The binder covers a patch of a DUF2325 domain-containing protein from Bacillaceae where a helix, the loop leading into it, and a nearby strand and loop come together. This surface mixes histidine, tryptophan, methionine and phenylalanine with several lysines.

The target sequence is: MSSRKTMAIIGGTQERTMRKIAGRVGYELIFDDANSHRAKETKYKSIVENADVIVVMTGACSHKAMWLIKSLAKEVKKPIVFNKNGFGVSGAIQLGVNAIETSKLTNV

The starting design, a 72-residue minibinder, is: QYKMEDGFVYIKRNPELDDEGPKMVLIFNDEDLELYFVYVAKDGATYDEVFDEISRFVSDDLDEAIAYAESL

Here is the predicted structure of the unmutated complex.
Amino acid sequence: MSSRKTMAIIGGTQERTMRKIAGRVGYELIFDDANSHRAKETKYKSIVENADVIVVMTGACSHKAMWLIKSLAKEVKKPIVFNKNGFGVSGAIQLGVNAIETSKLTNV
Amino acid sequence: QYKMEDGFVYIKRNPELDDEGPKMVLIFNDEDLELYFVYVAKDGATYDEVFDEISRFVSDDLDEAIAYAESL
Repeated sequence: MSSRKTMAIIGGTQERTMRKIAGRVGYELIFDDANSHRAKETKYKSIVENADVIVVMTGACSHKAMWLIKSLAKEVKKPIVFNKNGFGVSGAIQLGVNAIETSKLTNV
Repeated sequence: QYKMEDGFVYIKRNPELDDEGPKMVLIFNDEDLELYFVYVAKDGATYDEVFDEISRFVSDDLDEAIAYAESL
């Protein structure tokens, strides 16, 4: 009966805290800090494909990275949300949880 | 006093923002996200180069973004 969902968080520095909080709500975490200027399409494509939801930390990645991730998520119809106003870890994870619930409802 | 192009709604030049020479401060209005992004880049950077930077401040309120940009 275990079907854990996977949340990807792009940007930020608090991976251990993110993983702990995501774990409490039943999510495995994929994390990328978005600090590489060589953010490659293949890396982000893999992340998008392997996650059930994508959370982007808008204050922690470049606009080019945000556009790429948004485009990749749209291509495979993966839920994506953008955390506004900085790096609230708990808030960002809740946004991701809510996005999955919203995507279920948009088929009604 | 600066021209606004392609979503940029604010440009200020600060010749000595830090040790690395003259900088400019820009605010980009991302209409899809409904957010304003404050960037600092080298004076003379292209808009493409600005989009390689990580923003210094993000807000949904233009007056708040301008106040931040003015504080730099």

At the outset, binder residues F28, D30, F37, Y39 and F51 gather around target H63, while binder D48 and D52 pair with target K64. All structures and outcomes here come from computation, with no affinity measured.

What does I27D do to the starting design? It is predicted to be severely damaging. Binder I27, on the second strand, has no lasting contact with the target, yet the mutant cannot be placed reliably. A charge in this hydrophobic position may disturb the binder's own fold.

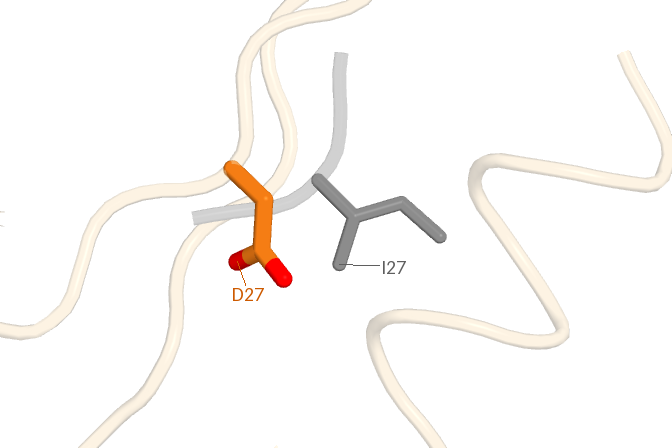
I27D is shown with the old side chain gray and the new one orange; target residues, blue in close-ups, are too distant to appear here. In every panel, a dashed line is a polar contact in that particular model; the text goes by what most predictions agree on, which may be fewer bonds.

How do F28H and I54M fare together? The mutant is far less likely to bind, by the model. Binder F28, on the second strand, originally rests against target H63 and W67, and loop residue I54 against target A60 and C61. With a more polar ring and a more flexible chain in their places, no dependable complex forms, and either could be responsible.

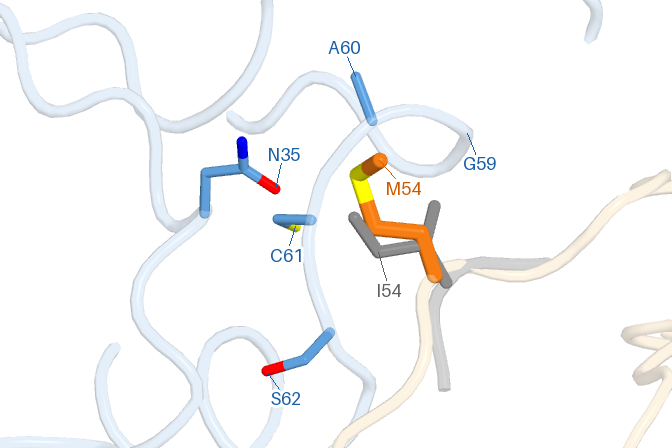
I54M is shown beside target N35, G59, A60, C61 and S62.

What follows from pairing L33N with E53D? The predicted damage is large. Both sit in binder loops, where L33 meets target F82 and E53 only grazes target S62 and H63. The mutant's position becomes uncertain. Putting a polar amide beside the phenylalanine is a plausible cause, though the mutations are not separated.

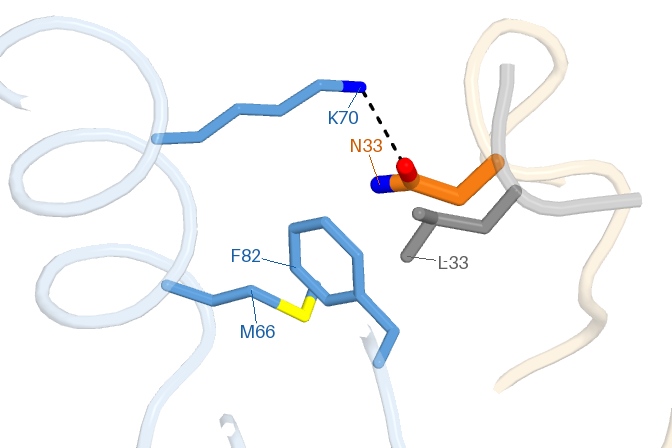
L33N is shown with target M66, K70 and F82.

What happens with D30L? Binding becomes much less likely in the model. Binder D30, on the second strand, hydrogen-bonds to target H63. Leucine is similar in shape but its side chain cannot make that bond, which may be why no convincing arrangement emerges.

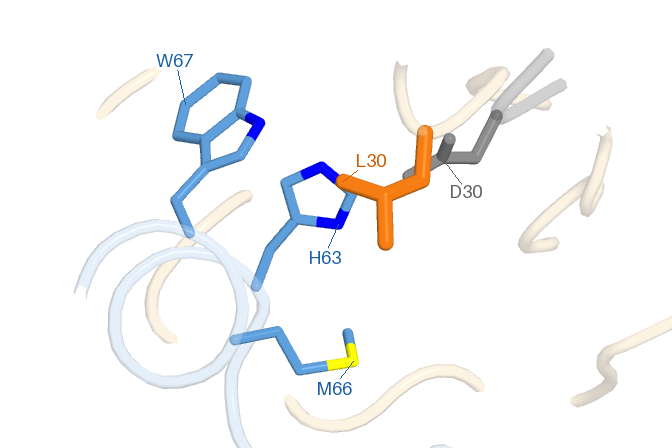
D30L appears with target H63, M66 and W67.

And with D30Q? This is predicted to be damaging, though less so than leucine. Glutamine keeps the hydrogen bond to target H63 and adds one to target W67, so the contacts do not explain the decline. Aspartate's charge or shorter reach may suit the site better.

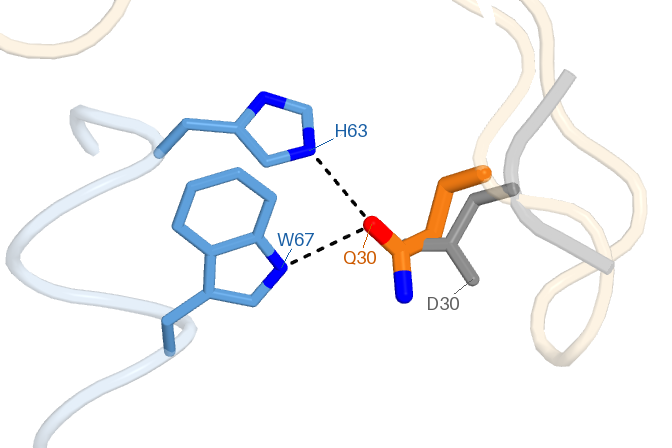
D30Q appears with target H63 and W67.

How does the design respond to F51H with I54S? It is far less likely to bind, by the model. Binder F51, on the first helix, lies against target H63, K64 and W67, with backbone hydrogen bonds to H63 and K64, while I54 covers target A60 and C61. The mutant has no reliable placement, perhaps because both positions give up hydrophobic surface.

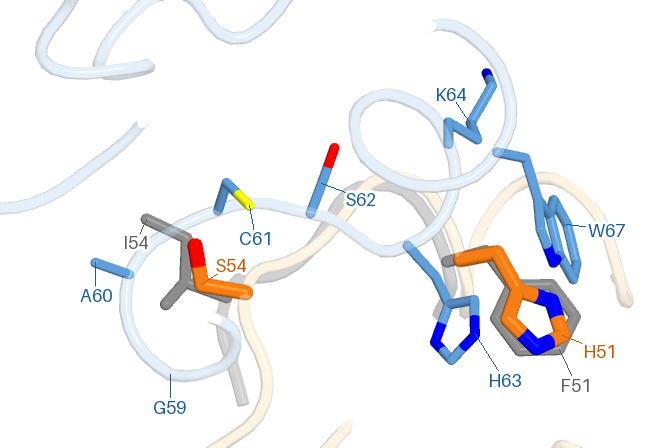
F51H and I54S are shown with target G59 through K64 and W67.

What is the effect of F37Y? The mutation is predicted to be damaging. On the third strand, binder F37 fits against target T58, H63 and M66. Tyrosine loses T58, suggesting that its hydroxyl is poorly accommodated. Binder F51 also stops leaning on target K64. A new backbone hydrogen bond between binder L33 and target K84, and contact between binder D52 and target H37, do not compensate.

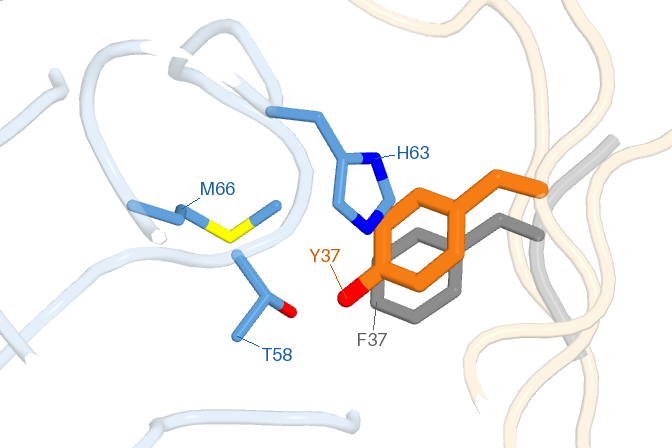
F37Y is shown among target T58, H63 and M66.

What does F28H do alone? It makes binding less likely in the model. Histidine stays against target H63 but loses target W67, which may prefer the larger, less polar ring. The setback is smaller than with F28H and I54M together, implying that I54M adds harm in that pair.

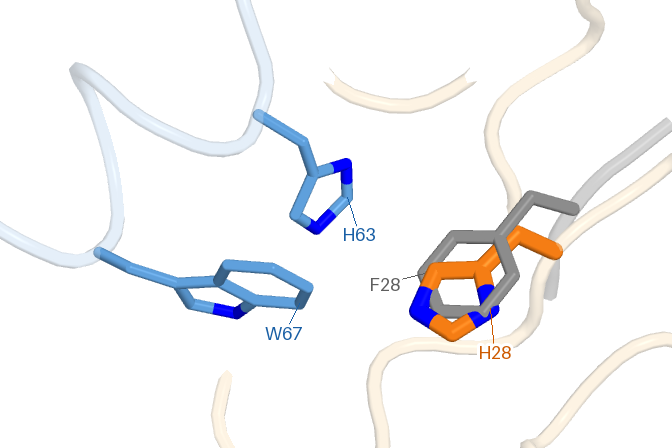
F28H is shown beside target H63 and W67.

How does P15K fare? It is predicted to be advantageous, and this mutant becomes the best design so far. Neither proline nor lysine at this first-strand position keeps contact with the target. Elsewhere, binder D30 settles against target H63, binder L33 against target K70, and binder F57 against target N85. The benefit seems indirect: removing proline may let the strand adopt a more regular shape. K15 is carried forward.

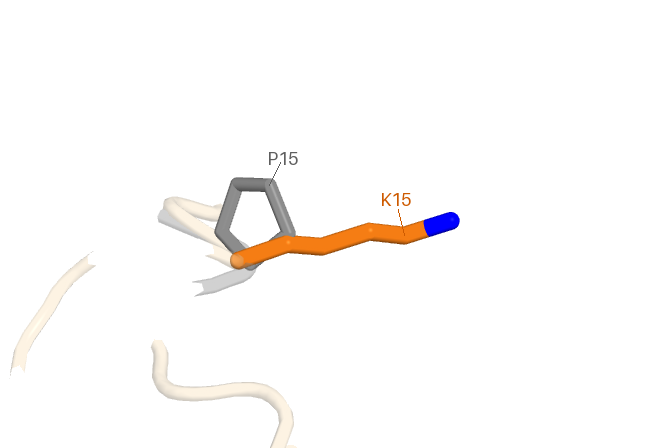
P15K is shown with the old binder laid onto the new pose and no target residue near enough to draw.

What does L33G do to this design? The model finds it severely damaging. Binder L33 now touches target K70 and F82. Glycine removes that side chain and can loosen the loop, and either effect could explain why the binder no longer finds a clear position.

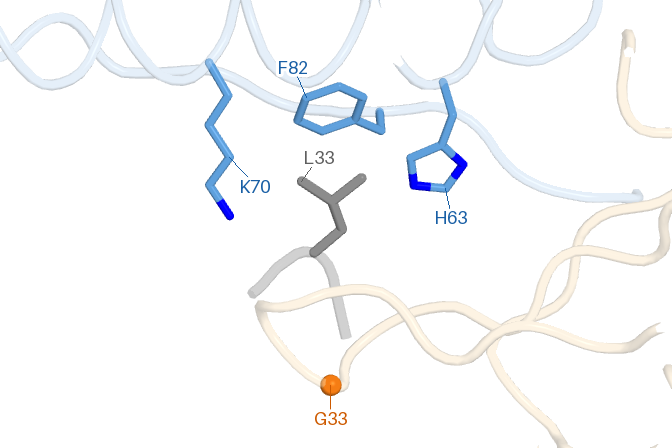
L33G, laid onto the earlier design's pose, is shown with target H63, K70 and F82.

What comes of F37M? The mutant is much less likely to bind, by the model. Like tyrosine, methionine retains target H63 and M66 but loses target T58. Hydrophobicity alone seems insufficient here, and the flat, unsubstituted phenyl ring may be what spans the site.

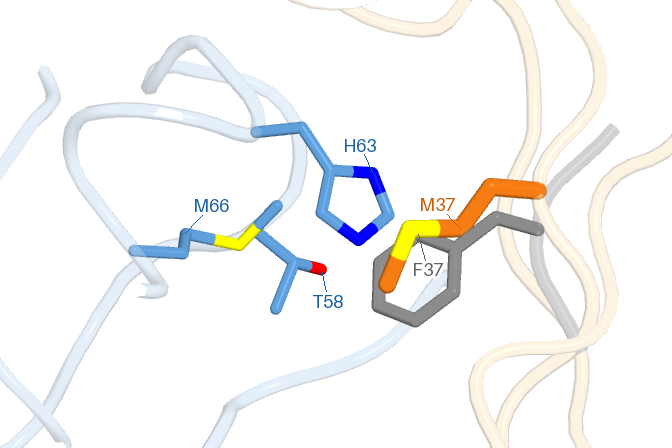
F37M appears among target T58, H63 and M66.

How does Y39L turn out? It is predicted to be highly damaging. Binder Y39, on the third strand, lies against target H63 and hydrogen-bonds to it, whereas leucine, shorter and without a hydroxyl, makes no persistent contact. The disturbance appears to spread: binder D30 and L33 lose their packing with target H63 and K70, respectively. Binder D52 also loses its salt bridge to target K64, although binder D48 gains packing with that lysine.

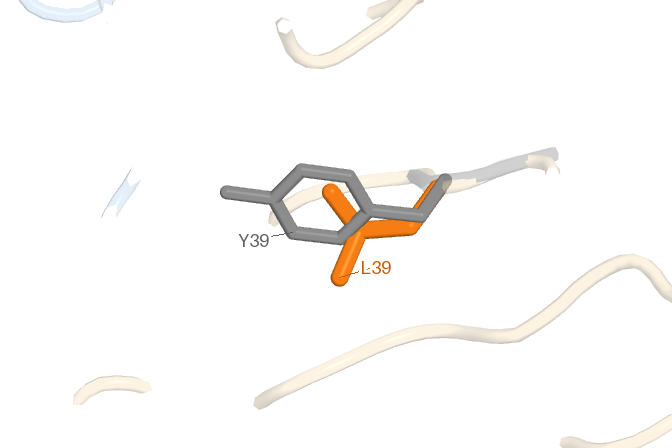
Y39L is shown with the old binder laid onto the new pose and no target residue within drawing range.

What happens when F28W accompanies F37L? Predicted binding falls sharply. Both new side chains touch target H63, but binder position 28 loses target W67, and position 37 loses target T58 and M66. Binder F57 also leaves target N85. Enlarging one side chain while shrinking the other seems to spoil the fit, though their shares are unknown.

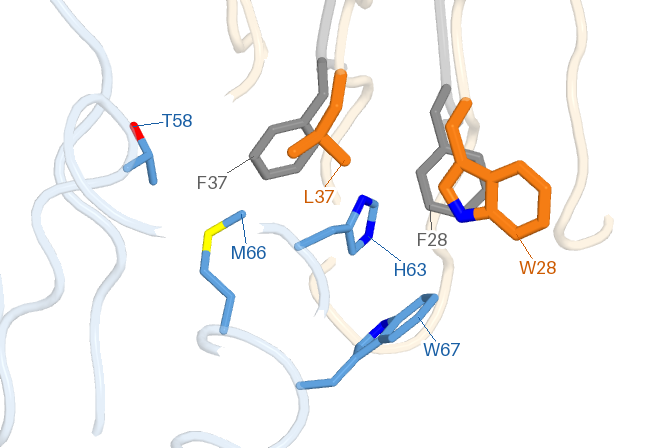
F28W and F37L are shown with target T58, H63, M66 and W67.

What about I54M with E64A? The pair is predicted to be very damaging. Binder I54 now lies over target G59 and A60, and methionine shifts to A60 and C61. On the binder's second helix, alanine removes the hydrogen bond from E64 to target N85. Binder L33 and F57 part from target K70 and N85, and binder D60 loses its salt bridge to target K84. Either mutation could drive these losses.

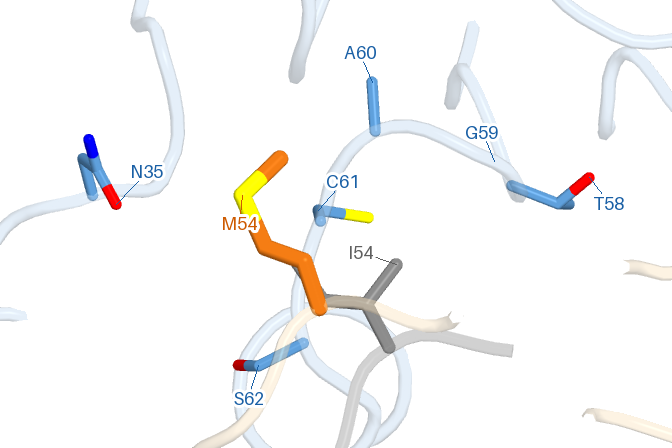
I54M is shown with target N35 and T58 through S62.

How do D30S and L35I fare together? They leave the design far less likely to bind, by the model. Binder D30 now hydrogen-bonds to target H63 and W67, and third-strand L35 rests on target K84. The mutant yields no trustworthy complex. Serine may be too short, isoleucine's branching may fit poorly, or both.

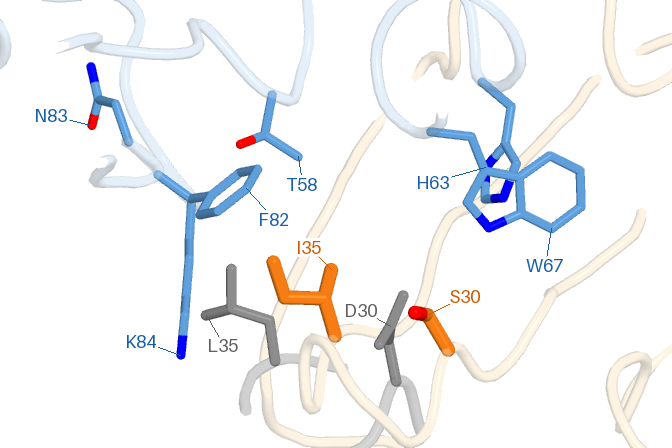
D30S and L35I appear with target T58, H63, W67, F82, N83 and K84.

What is the result of F28A? It is predicted to be damaging. Phenylalanine's contacts with target H63 and W67 disappear, presumably because alanine's methyl group cannot reach those rings.

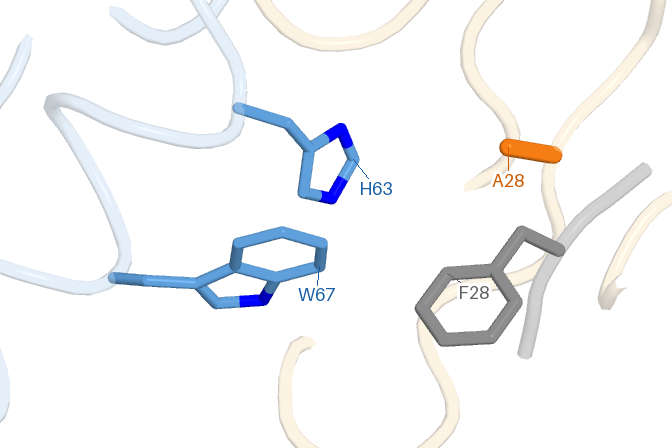
F28A is shown beside target H63 and W67.

What do N29D and E53L do in combination? The mutant is more likely to bind, by the model, and becomes the best design so far, so both are kept. Binder position 29, on the second strand, has no sustained target contact before or after. Binder L53 brushes target S62 and H63, as glutamate does, and also C61. Such light contacts do not explain the gain, and neither mutation can be credited alone.

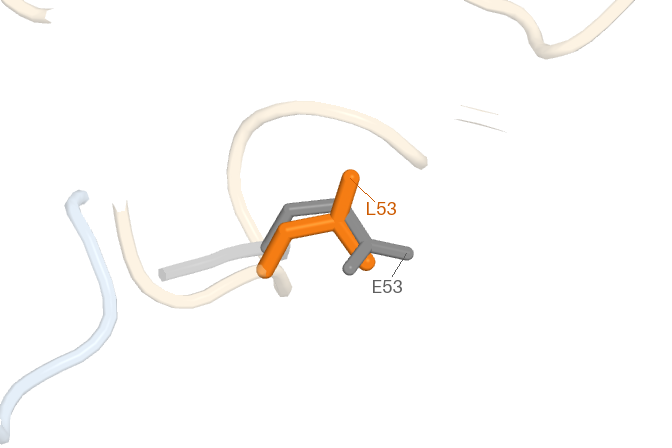
E53L is shown with no target residue close enough to draw.

How does L33V compare? It is predicted to be damaging, although valine still meets target K70 and F82. Binder I54 trades target G59 for C61, and binder V58 trades target K84 for T58. The shorter side chain may keep its partners only by shifting how the binder sits.

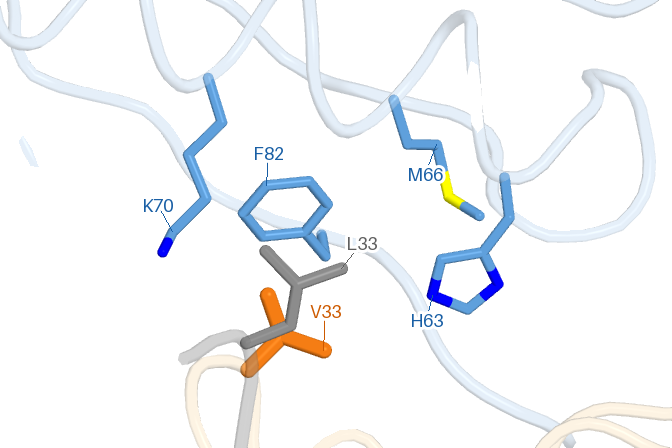
L33V appears with target H63, M66, K70 and F82.

What does F28I do? Binding becomes far less likely in the model. Isoleucine loses target W67 and only skims target H63. Since alanine costs less in an earlier design, lost contact is probably not the whole cause, and branching near the backbone may also fit badly.

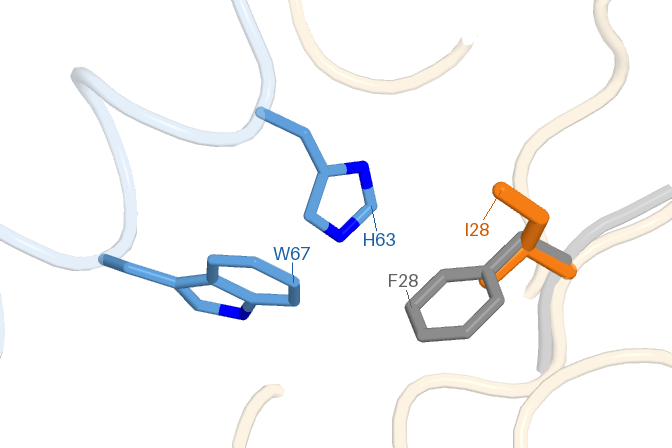
F28I is shown beside target H63 and W67.

The best design overall carries P15K, N29D and E53L. By the model, it is far more likely to bind than the start, and its interface is confidently predicted.

Its sequence is: QYKMEDGFVYIKRNKELDDEGPKMVLIFDDEDLELYFVYVAKDGATYDEVFDLISRFVSDDLDEAIAYAESL

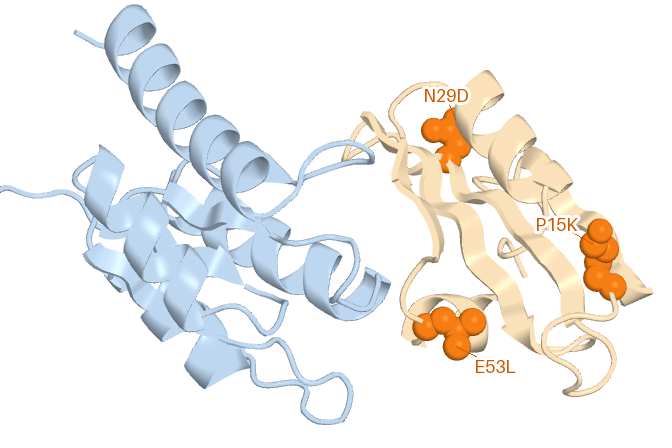
The final complex is shown with the target pale blue, the binder pale orange, and side chains that differ from the start as orange spheres.

The predictions favor a binder that surrounds target H63 with aromatic rings and hydrogen bonds. That means phenylalanine at binder positions 28 and 51 to reach target W67, phenylalanine at 37 to span target T58 and M66, and tyrosine at 39 and aspartate at 30 as hydrogen-bonding partners. Around this center, they favor leucine at binder position 33 against target K70 and F82, and probably isoleucine at 54 over the target loop. The evidence for positions 51 and 54 comes only from paired mutations.

The modelled interface also pairs binder D48 and D52 with target K64, sets binder L35, V58 and D60 against target K84, and places binder F57 by target N85, though none of these is tested alone. The predictions argue against reshaping the central rings, replacing binder D30, shortening L33 or putting aspartate at I27. The mutations they favor lie at positions with little or no target contact and leave the central side chains intact.